# A nanobody against a GTA-gp10-like tail tube protein

The starting design is a 112-residue nanobody modeled against a mostly helical surface of the tail tube GTA-gp10-like protein from Hyphomicrobiales. Numbering runs sequentially along each chain, without an antibody scheme.

Target: MSTLSVNGARGEVALRVGGVDLVIAAEIGRLAAVSTALECKSFIDLYQRLLGAEVAATMAAIQHLTVKGDAGQAVQELRLTDFTACKNAFTAALMHHVGEDAGKDAAVKEGETATKKSPSPSETG

Starting nanobody: EVQLVESGGGLVQAGGSLRLSCVASGIDVSRSALAWYRQPPGNERDWVATIAGSMTEYADSVKGRFTVSRDNAKNTLYLQMNSLEPEDTATYYCWDLFTDIWGQGTLVTVSS

Folding the sequences together gives this model.
Amino acid sequence: MSTLSVNGARGEVALRVGGVDLVIAAEIGRLAAVSTALECKSFIDLYQRLLGAEVAATMAAIQHLTVKGDAGQAVQELRLTDFTACKNAFTAALMHHVGEDAGKDAAVKEGETATKKSPSPSETG
Amino acid sequence: EVQLVESGGGLVQAGGSLRLSCVASGIDVSRSALAWYRQPPGNERDWVATIAGSMTEYADSVKGRFTVSRDNAKNTLYLQMNSLEPEDTATYYCWDLFTDIWGQGTLVTVSS
């Protein structure tokens, strides 16, 4: 059982890698860090690599998307049997991020206001 | 079951405009990462545009001429193509990243 709290409303997703419990979130700043680490050419490239169970992408996502838990230890304990769980968690986190942004399209003003989701923008990343 | 159905292709003169549609079923386009790809005759399938949440992204070759959008009420993805060039001639496909499902494609022919 994981002792880490998971805020599903903020798009947090539980992930267990080896013996390590994590909580991840696909916030835009964290996705940008993964994209930079992987030298992605576009967001579509980033998304395809994250969901394709690529080893380097999986390790970078664990490092940069983790909001709670020991990401470094998780990368060290990462095994081939963990890749399906990682892919599923990344998918869930990306789907929440995409749906959350789409829910704010009615007030579409790119670059004007960042914090329509909650009164505290603690995960601006 | 997820299905994507493209329409709106046809023959258009260079400099003209065309709007492609991709009607989705089995997914909610407002919560999907969707893309347009195109395959010129005898060539590889090339990425054109992506829409995911409020993010849109375009290939350099179409930037400023093409606009991707969606209508959540109709569960439909659009590609507005302006200032068309003969090099835009291709079969255009819509694709859902999360399910890895492709549409059947719609042919666009741009004549000079």

In CDR3, binder W95, L97 and F98 cover a largely hydrophobic patch made of target I44, Y47, Q48, L51, L94, M95 and V98. In CDR1, R31 rests on target G99 and A33 on target Y47. CDR2 places A52 against target V98, and M55 and E57 against target F43. From the framework, W47 meets target S42 and I44, while R70 forms a salt bridge with target D105.

All structures and mutation effects here come from computer predictions, and none has been measured. Each step is compared with the working design, meaning the best one so far.

## CDR1 and CDR2 along the target's helices

The first mutation modeled is S to K at position 54, and it appears to leave binding unaffected. This CDR2 serine grazes target D101 and D105. The lysine, in a shifted pose, only grazes target D101 and K104, forming no salt bridge despite the acid nearby. S54 stays.

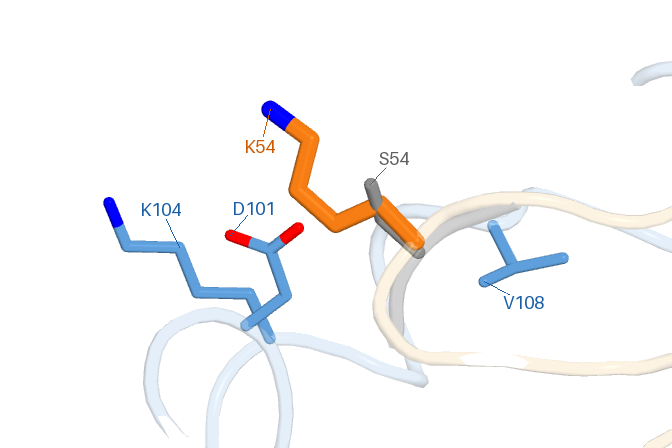
S to K at position 54 near target D101, K104 and V108, with the old binder overlaid on the new pose, the old side chain gray, the new one orange and target residues blue. These views use one predicted model apiece and draw its polar contacts as dashes; the text counts only contacts that most of the models share.

Predicted consequence of A to G at position 33: preserved binding. Removing the methyl group costs this CDR1 residue its contact with target Y47, and the glycine merely brushes target V98. That contact seems to be worth little, and A33 remains.

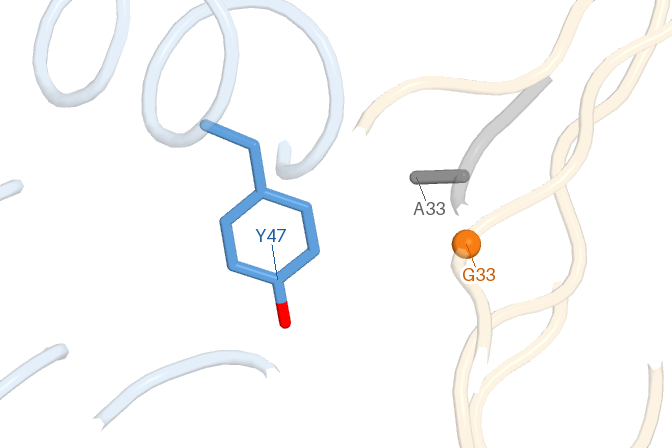
A to G at position 33, beside target Y47.

Placed together in the working design, S to R at position 30 and T to R at position 99 seem favorable to predicted binding. In CDR1, S30 only skims target V98 and A102, whereas R30 packs against A102. In CDR3, T99 has no steady contact and R99 just reaches target M95. The pose moves, taking binder W95 off target I44 and binder L97 off target L51. This step cannot divide the credit between the arginines, and both are carried forward.

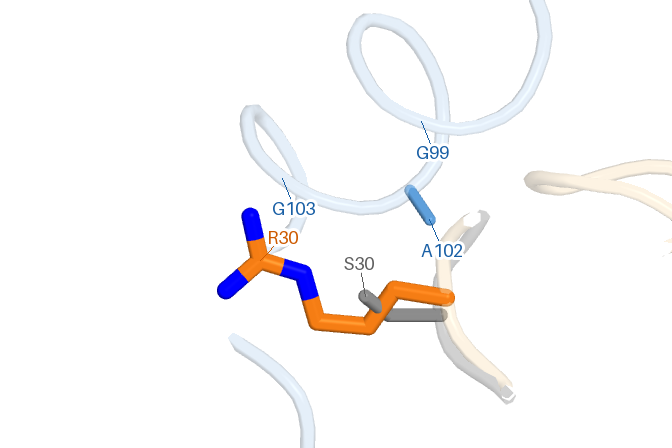
S to R at position 30 near target G99, A102 and G103, with the old binder overlaid on the new pose.

In this model, R back to S at position 30 appears to leave the nanobody worse at binding. The pose shifts, and packing on target A102 gives way to glancing contacts with target V98, G99 and A102. Since binder R99 is still present, this isolates a contribution from R30, probably because its long side chain can lie against the helix. R30 is retained.

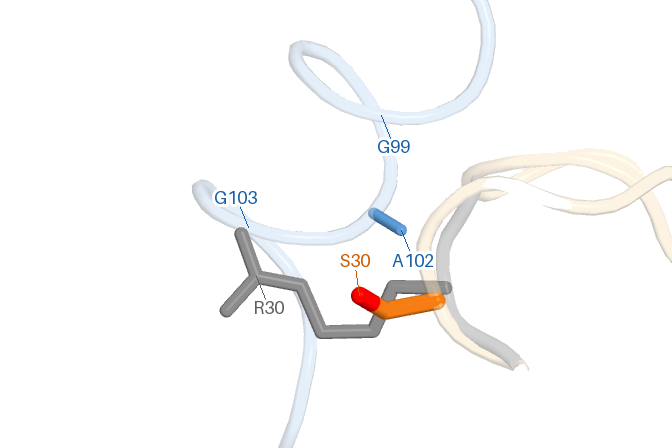
R to S at position 30, near target G99, A102 and G103.

The next step models S to Y at position 54 with M to W at position 55, and the pair appears to impair binding. In the working design, S54 now hydrogen bonds to target D101, including through the backbone. Y54 gives that up to rest on target E100, while W55 keeps the methionine's contact with target F43.

The nanobody also repositions. Binder Y37 gains a hydrogen bond to target Q48, and binder L97 trades Q48 for target I44 and L51, but R30 leaves target A102 and T50 leaves target I44. The lost contacts may outweigh the new ones, though neither mutation can be blamed alone. Both are dropped.

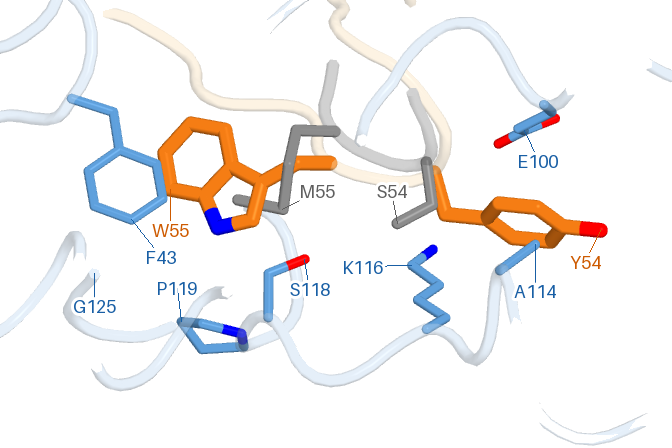
S to Y at position 54 and M to W at position 55, with target residues including F43 and E100.

Predicted consequence of R to K at position 31: binding is preserved. At this point R31 only brushes target M95, H96, V98 and G99, and lysine does much the same, minus H96. Swapping one flexible, positive side chain for another changes little, so R31 stays.

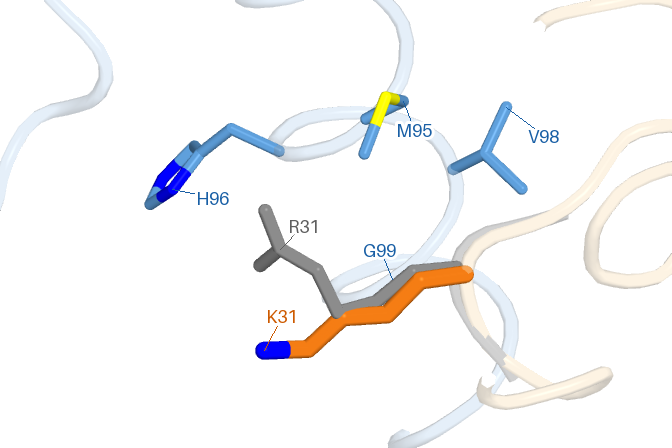
R to K at position 31, near target M95, H96, V98 and G99.

## CDR3 and the hydrophobic patch

In the working design, L to M at position 97 seems to favor binding in the prediction. The leucine contacts target Y47 and Q48. With an adjusted pose, methionine keeps both and also reaches target L51. Its longer, unbranched side chain plausibly follows this surface better while staying hydrophobic. M97 joins the working design.

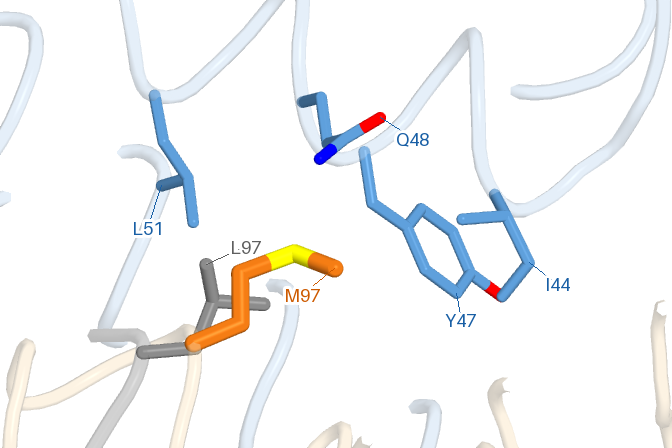
L to M at position 97, among target I44, Y47, Q48 and L51.

## Where CDR1 and CDR2 meet the target

In this model, G to K at position 53 with Y to F at position 58 appears to leave the nanobody far worse at binding. In CDR2, G53 sits lightly against target V98, D101 and A102, while Y58 has no consistent contact. The variant cannot be placed on the target with confidence, so there are no new contacts to read. Crowding by the lysine is a reasonable guess, but the mutations are not separated here. Neither is kept.

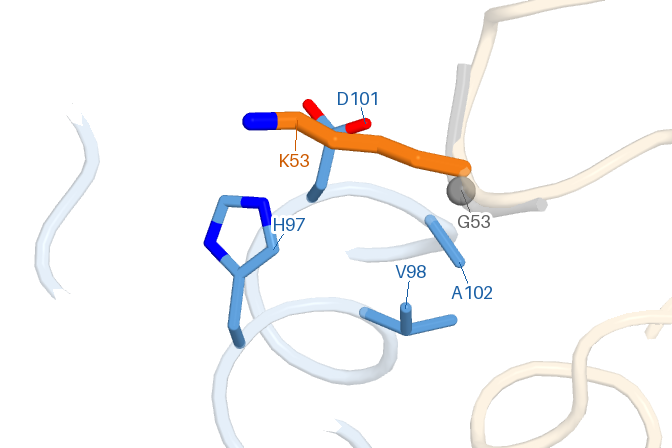
G to K at position 53 near target H97, V98, D101 and A102, with the variant overlaid on the earlier pose.

Modeling A to F at position 33 appears to impair binding severely. A33 no longer has a steady contact, and the new ring packs against target I44 and Y47, but the pose shifts. Binder A52 loses target Y47, and binder E57 gives up target I44 and its hydrogen bond to target S42, bonding to the backbone of target F43 instead. The ring seems to win its contacts at its neighbors' expense, and it is discarded.

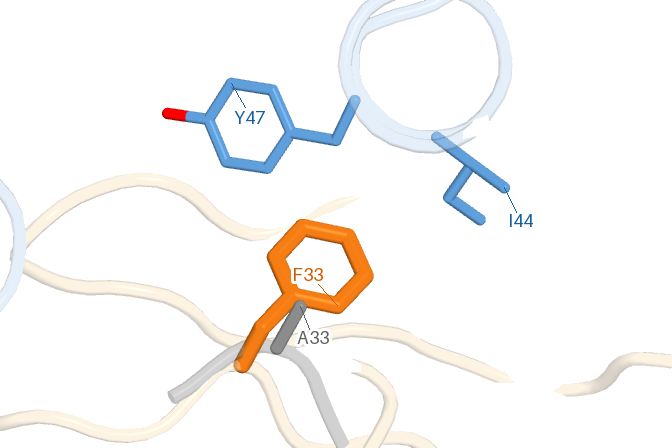
A to F at position 33, against target I44 and Y47.

Predicted consequence of R to K at position 31, now with binder M97 present: preserved binding. Here R31 packs on target M95, while the lysine only grazes target M95, V98 and G99. The pose shifts and binder S54 picks up target D105, which may offset the loss. The working design is unchanged.

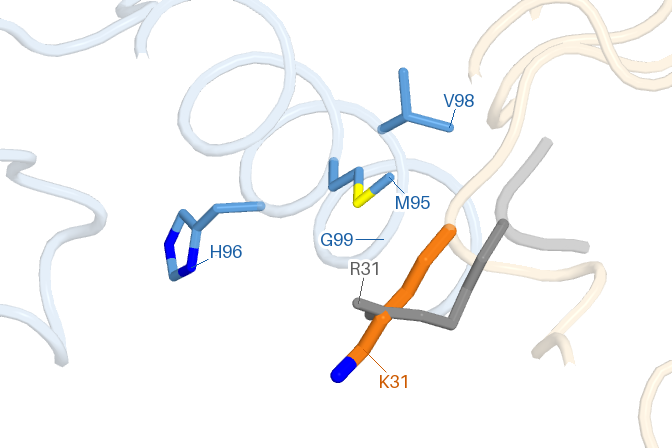
R to K at position 31 in the M97 background, near target M95, H96, V98 and G99.

On its own, G to F at position 53 seems strongly unfavorable to predicted binding. The glycine's light contacts with target V98, D101 and A102 give way to a complex with no reliable pose. Taken with the lysine variant, this suggests that there is no room for a large side chain, or that the loop needs glycine's backbone freedom. G53 stays.

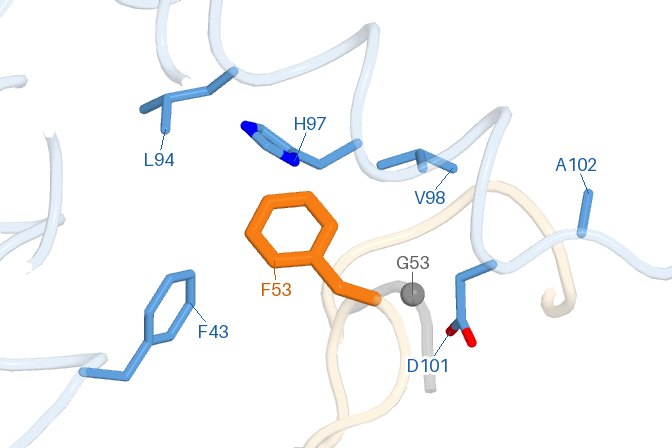
G to F at position 53, with target residues including V98, D101 and A102.

In this model, T to V at position 50 with S to R at position 54 appears to leave the nanobody no better or worse at binding. V50 keeps the threonine's contact with target I44 and adds target F43. R54 keeps the backbone hydrogen bond to target D101, replaces the serine's other bond with a salt bridge, and packs along target D101, K104 and D105. However, its positive charge lies close to that of K104.

As the pose shifts, binder E57 moves from target I44 to F43, binder M97 gains I44, and binder A52 loses target Y47. Gains and losses may simply cancel, and neither mutation is carried forward.

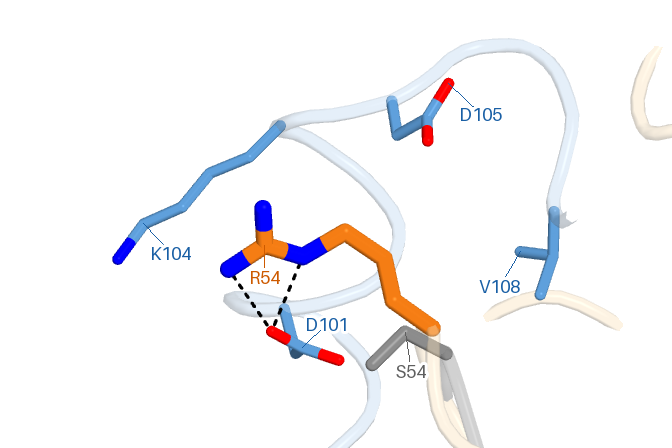
S to R at position 54, near target D101, K104, D105 and V108.

## CDR1 and its neighbors at the interface

The mutation modeled next is R to I at position 31, and it appears to leave binding unaffected. Isoleucine keeps the packing on target M95 and adds target G99, and in the shifted pose binder R30 hydrogen bonds to the G99 backbone. The positive charge at 31 looks dispensable, but the added contacts bring no clear benefit. R31 remains.

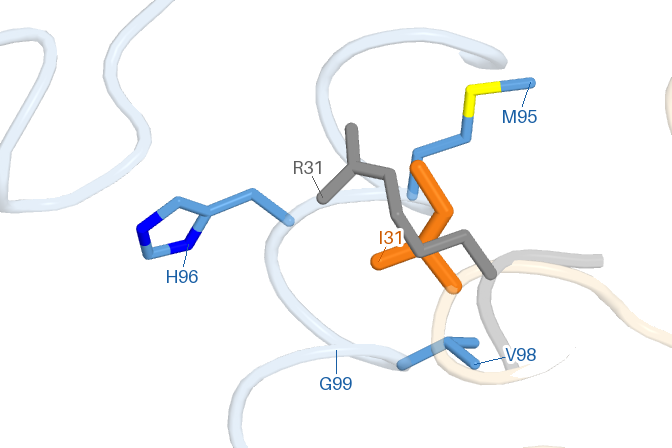
R to I at position 31, near target M95, H96, V98 and G99.

Predicted consequence of R to P at position 31: strengthened binding. Proline packs on target M95 just as arginine does, so its own contacts do not explain the gain. The pose changes, however: framework N72 hydrogen bonds to the backbone of target A102, and binder F98 gains target Y47. Since neither lysine nor isoleucine helps, proline's restriction of the CDR1 backbone may be what seats the nanobody better. P31 enters the working design.

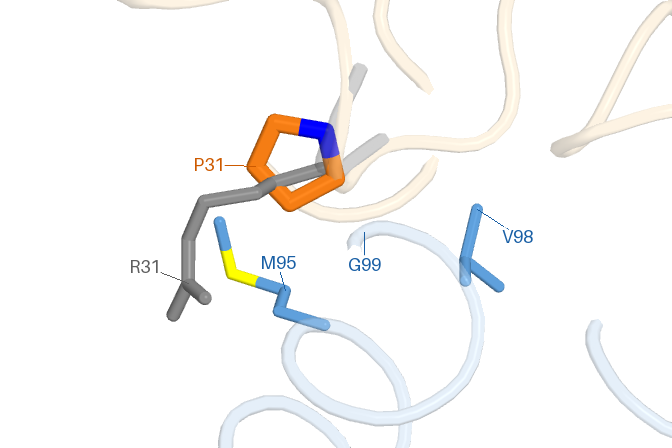
R to P at position 31 near target M95, V98 and G99, with the old binder overlaid on the new pose.

With binder P31 in place, A to F at position 33 seems highly unfavorable to modeled binding. As before, a residue with no steady contact becomes a ring against target I44 and Y47, and the pose moves. The contacts alone do not account for so large a drop, though excess bulk would fit both this result and the earlier tolerance of glycine. A33 is kept.

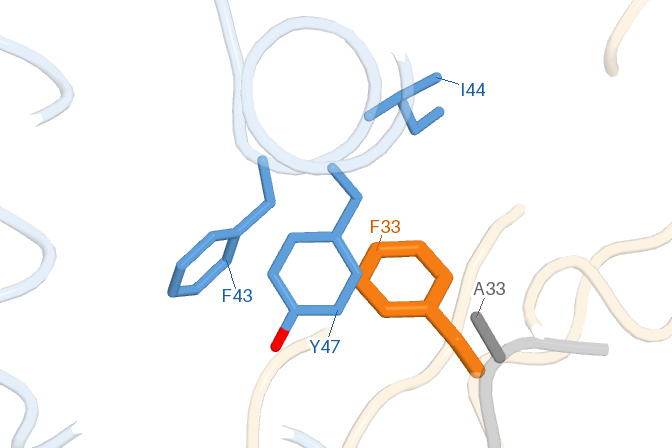
A to F at position 33 in the P31 background, near target F43, I44 and Y47.

In this model, S to Y at position 32 with E to T at position 57 appears to leave the nanobody much worse at binding. S32 only skims target V98, while E57 hydrogen bonds to target S42 and lies against target I44. The variant has no dependable pose. Tyrosine may crowd CDR1, or threonine may be too short to reach S42, and this step cannot tell which matters. Both are dropped.

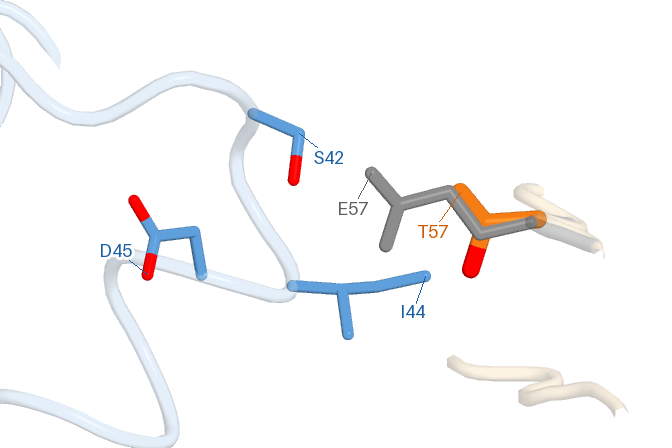
E to T at position 57 near target S42, I44 and D45, with the variant overlaid on the earlier pose.

Modeling R to G at position 30 appears to impair binding sharply. Arginine packs on target A102, which glycine scarcely reaches. The pose shifts, binder P31 loses target M95, and framework R70 and N72 both lose their contacts with A102. Together with the serine result, this suggests that the long side chain helps hold this whole edge in place. R30 stays.

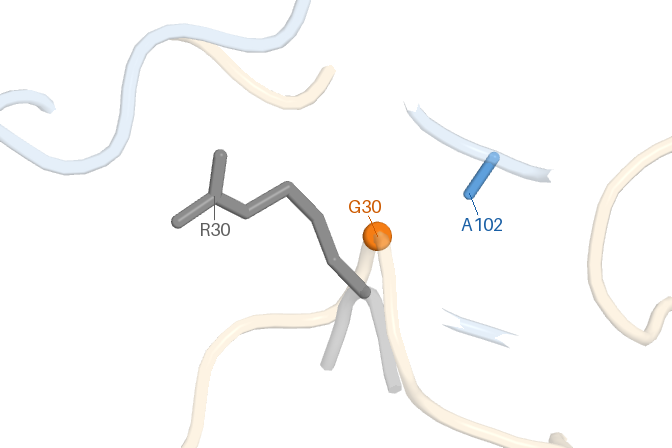
R to G at position 30 beside target A102, with the old binder overlaid on the new pose.

## The whole interface

The best design carries S to R at position 30, R to P at position 31, L to M at position 97 and T to R at position 99. It is predicted to bind far better than the starting design, with a confidently modeled interface.

Final nanobody: EVQLVESGGGLVQAGGSLRLSCVASGIDVRPSALAWYRQPPGNERDWVATIAGSMTEYADSVKGRFTVSRDNAKNTLYLQMNSLEPEDTATYYCWDMFRDIWGQGTLVTVSS

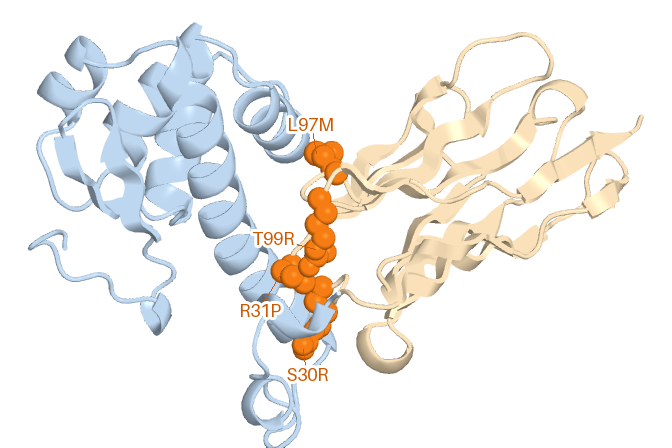
The final complex, with the target pale blue, the binder pale orange and the side chains that differ from the start as orange spheres.

The predictions favor hydrophobic coverage of the target's central patch. A flexible methionine at binder 97 spans target Y47, Q48 and L51, while binder F98, never varied here, covers target Y47, L51, L94, M95 and V98. Along the helix bearing target M95 and A102, they favor a long arginine at binder 30 and a proline at 31, supported by framework R70 and N72. The value of binder R99 by itself is unresolved.

In CDR2, the favored design has S54 hydrogen bonding to target D101, E57 to target S42, and T50, A52 and M55 resting on target I44, Y47 and F43, respectively. Variants with a positive charge at 54 bring no predicted gain.

The models argue for keeping binder 33 small and 53 as glycine, and against shortening R30. They also disfavor tyrosine at 54 paired with tryptophan at 55, and tyrosine at 32 paired with threonine at 57. On this target, extra contacts from a bulky side chain can come with weaker predicted binding, so check what happens to the rest of the interface.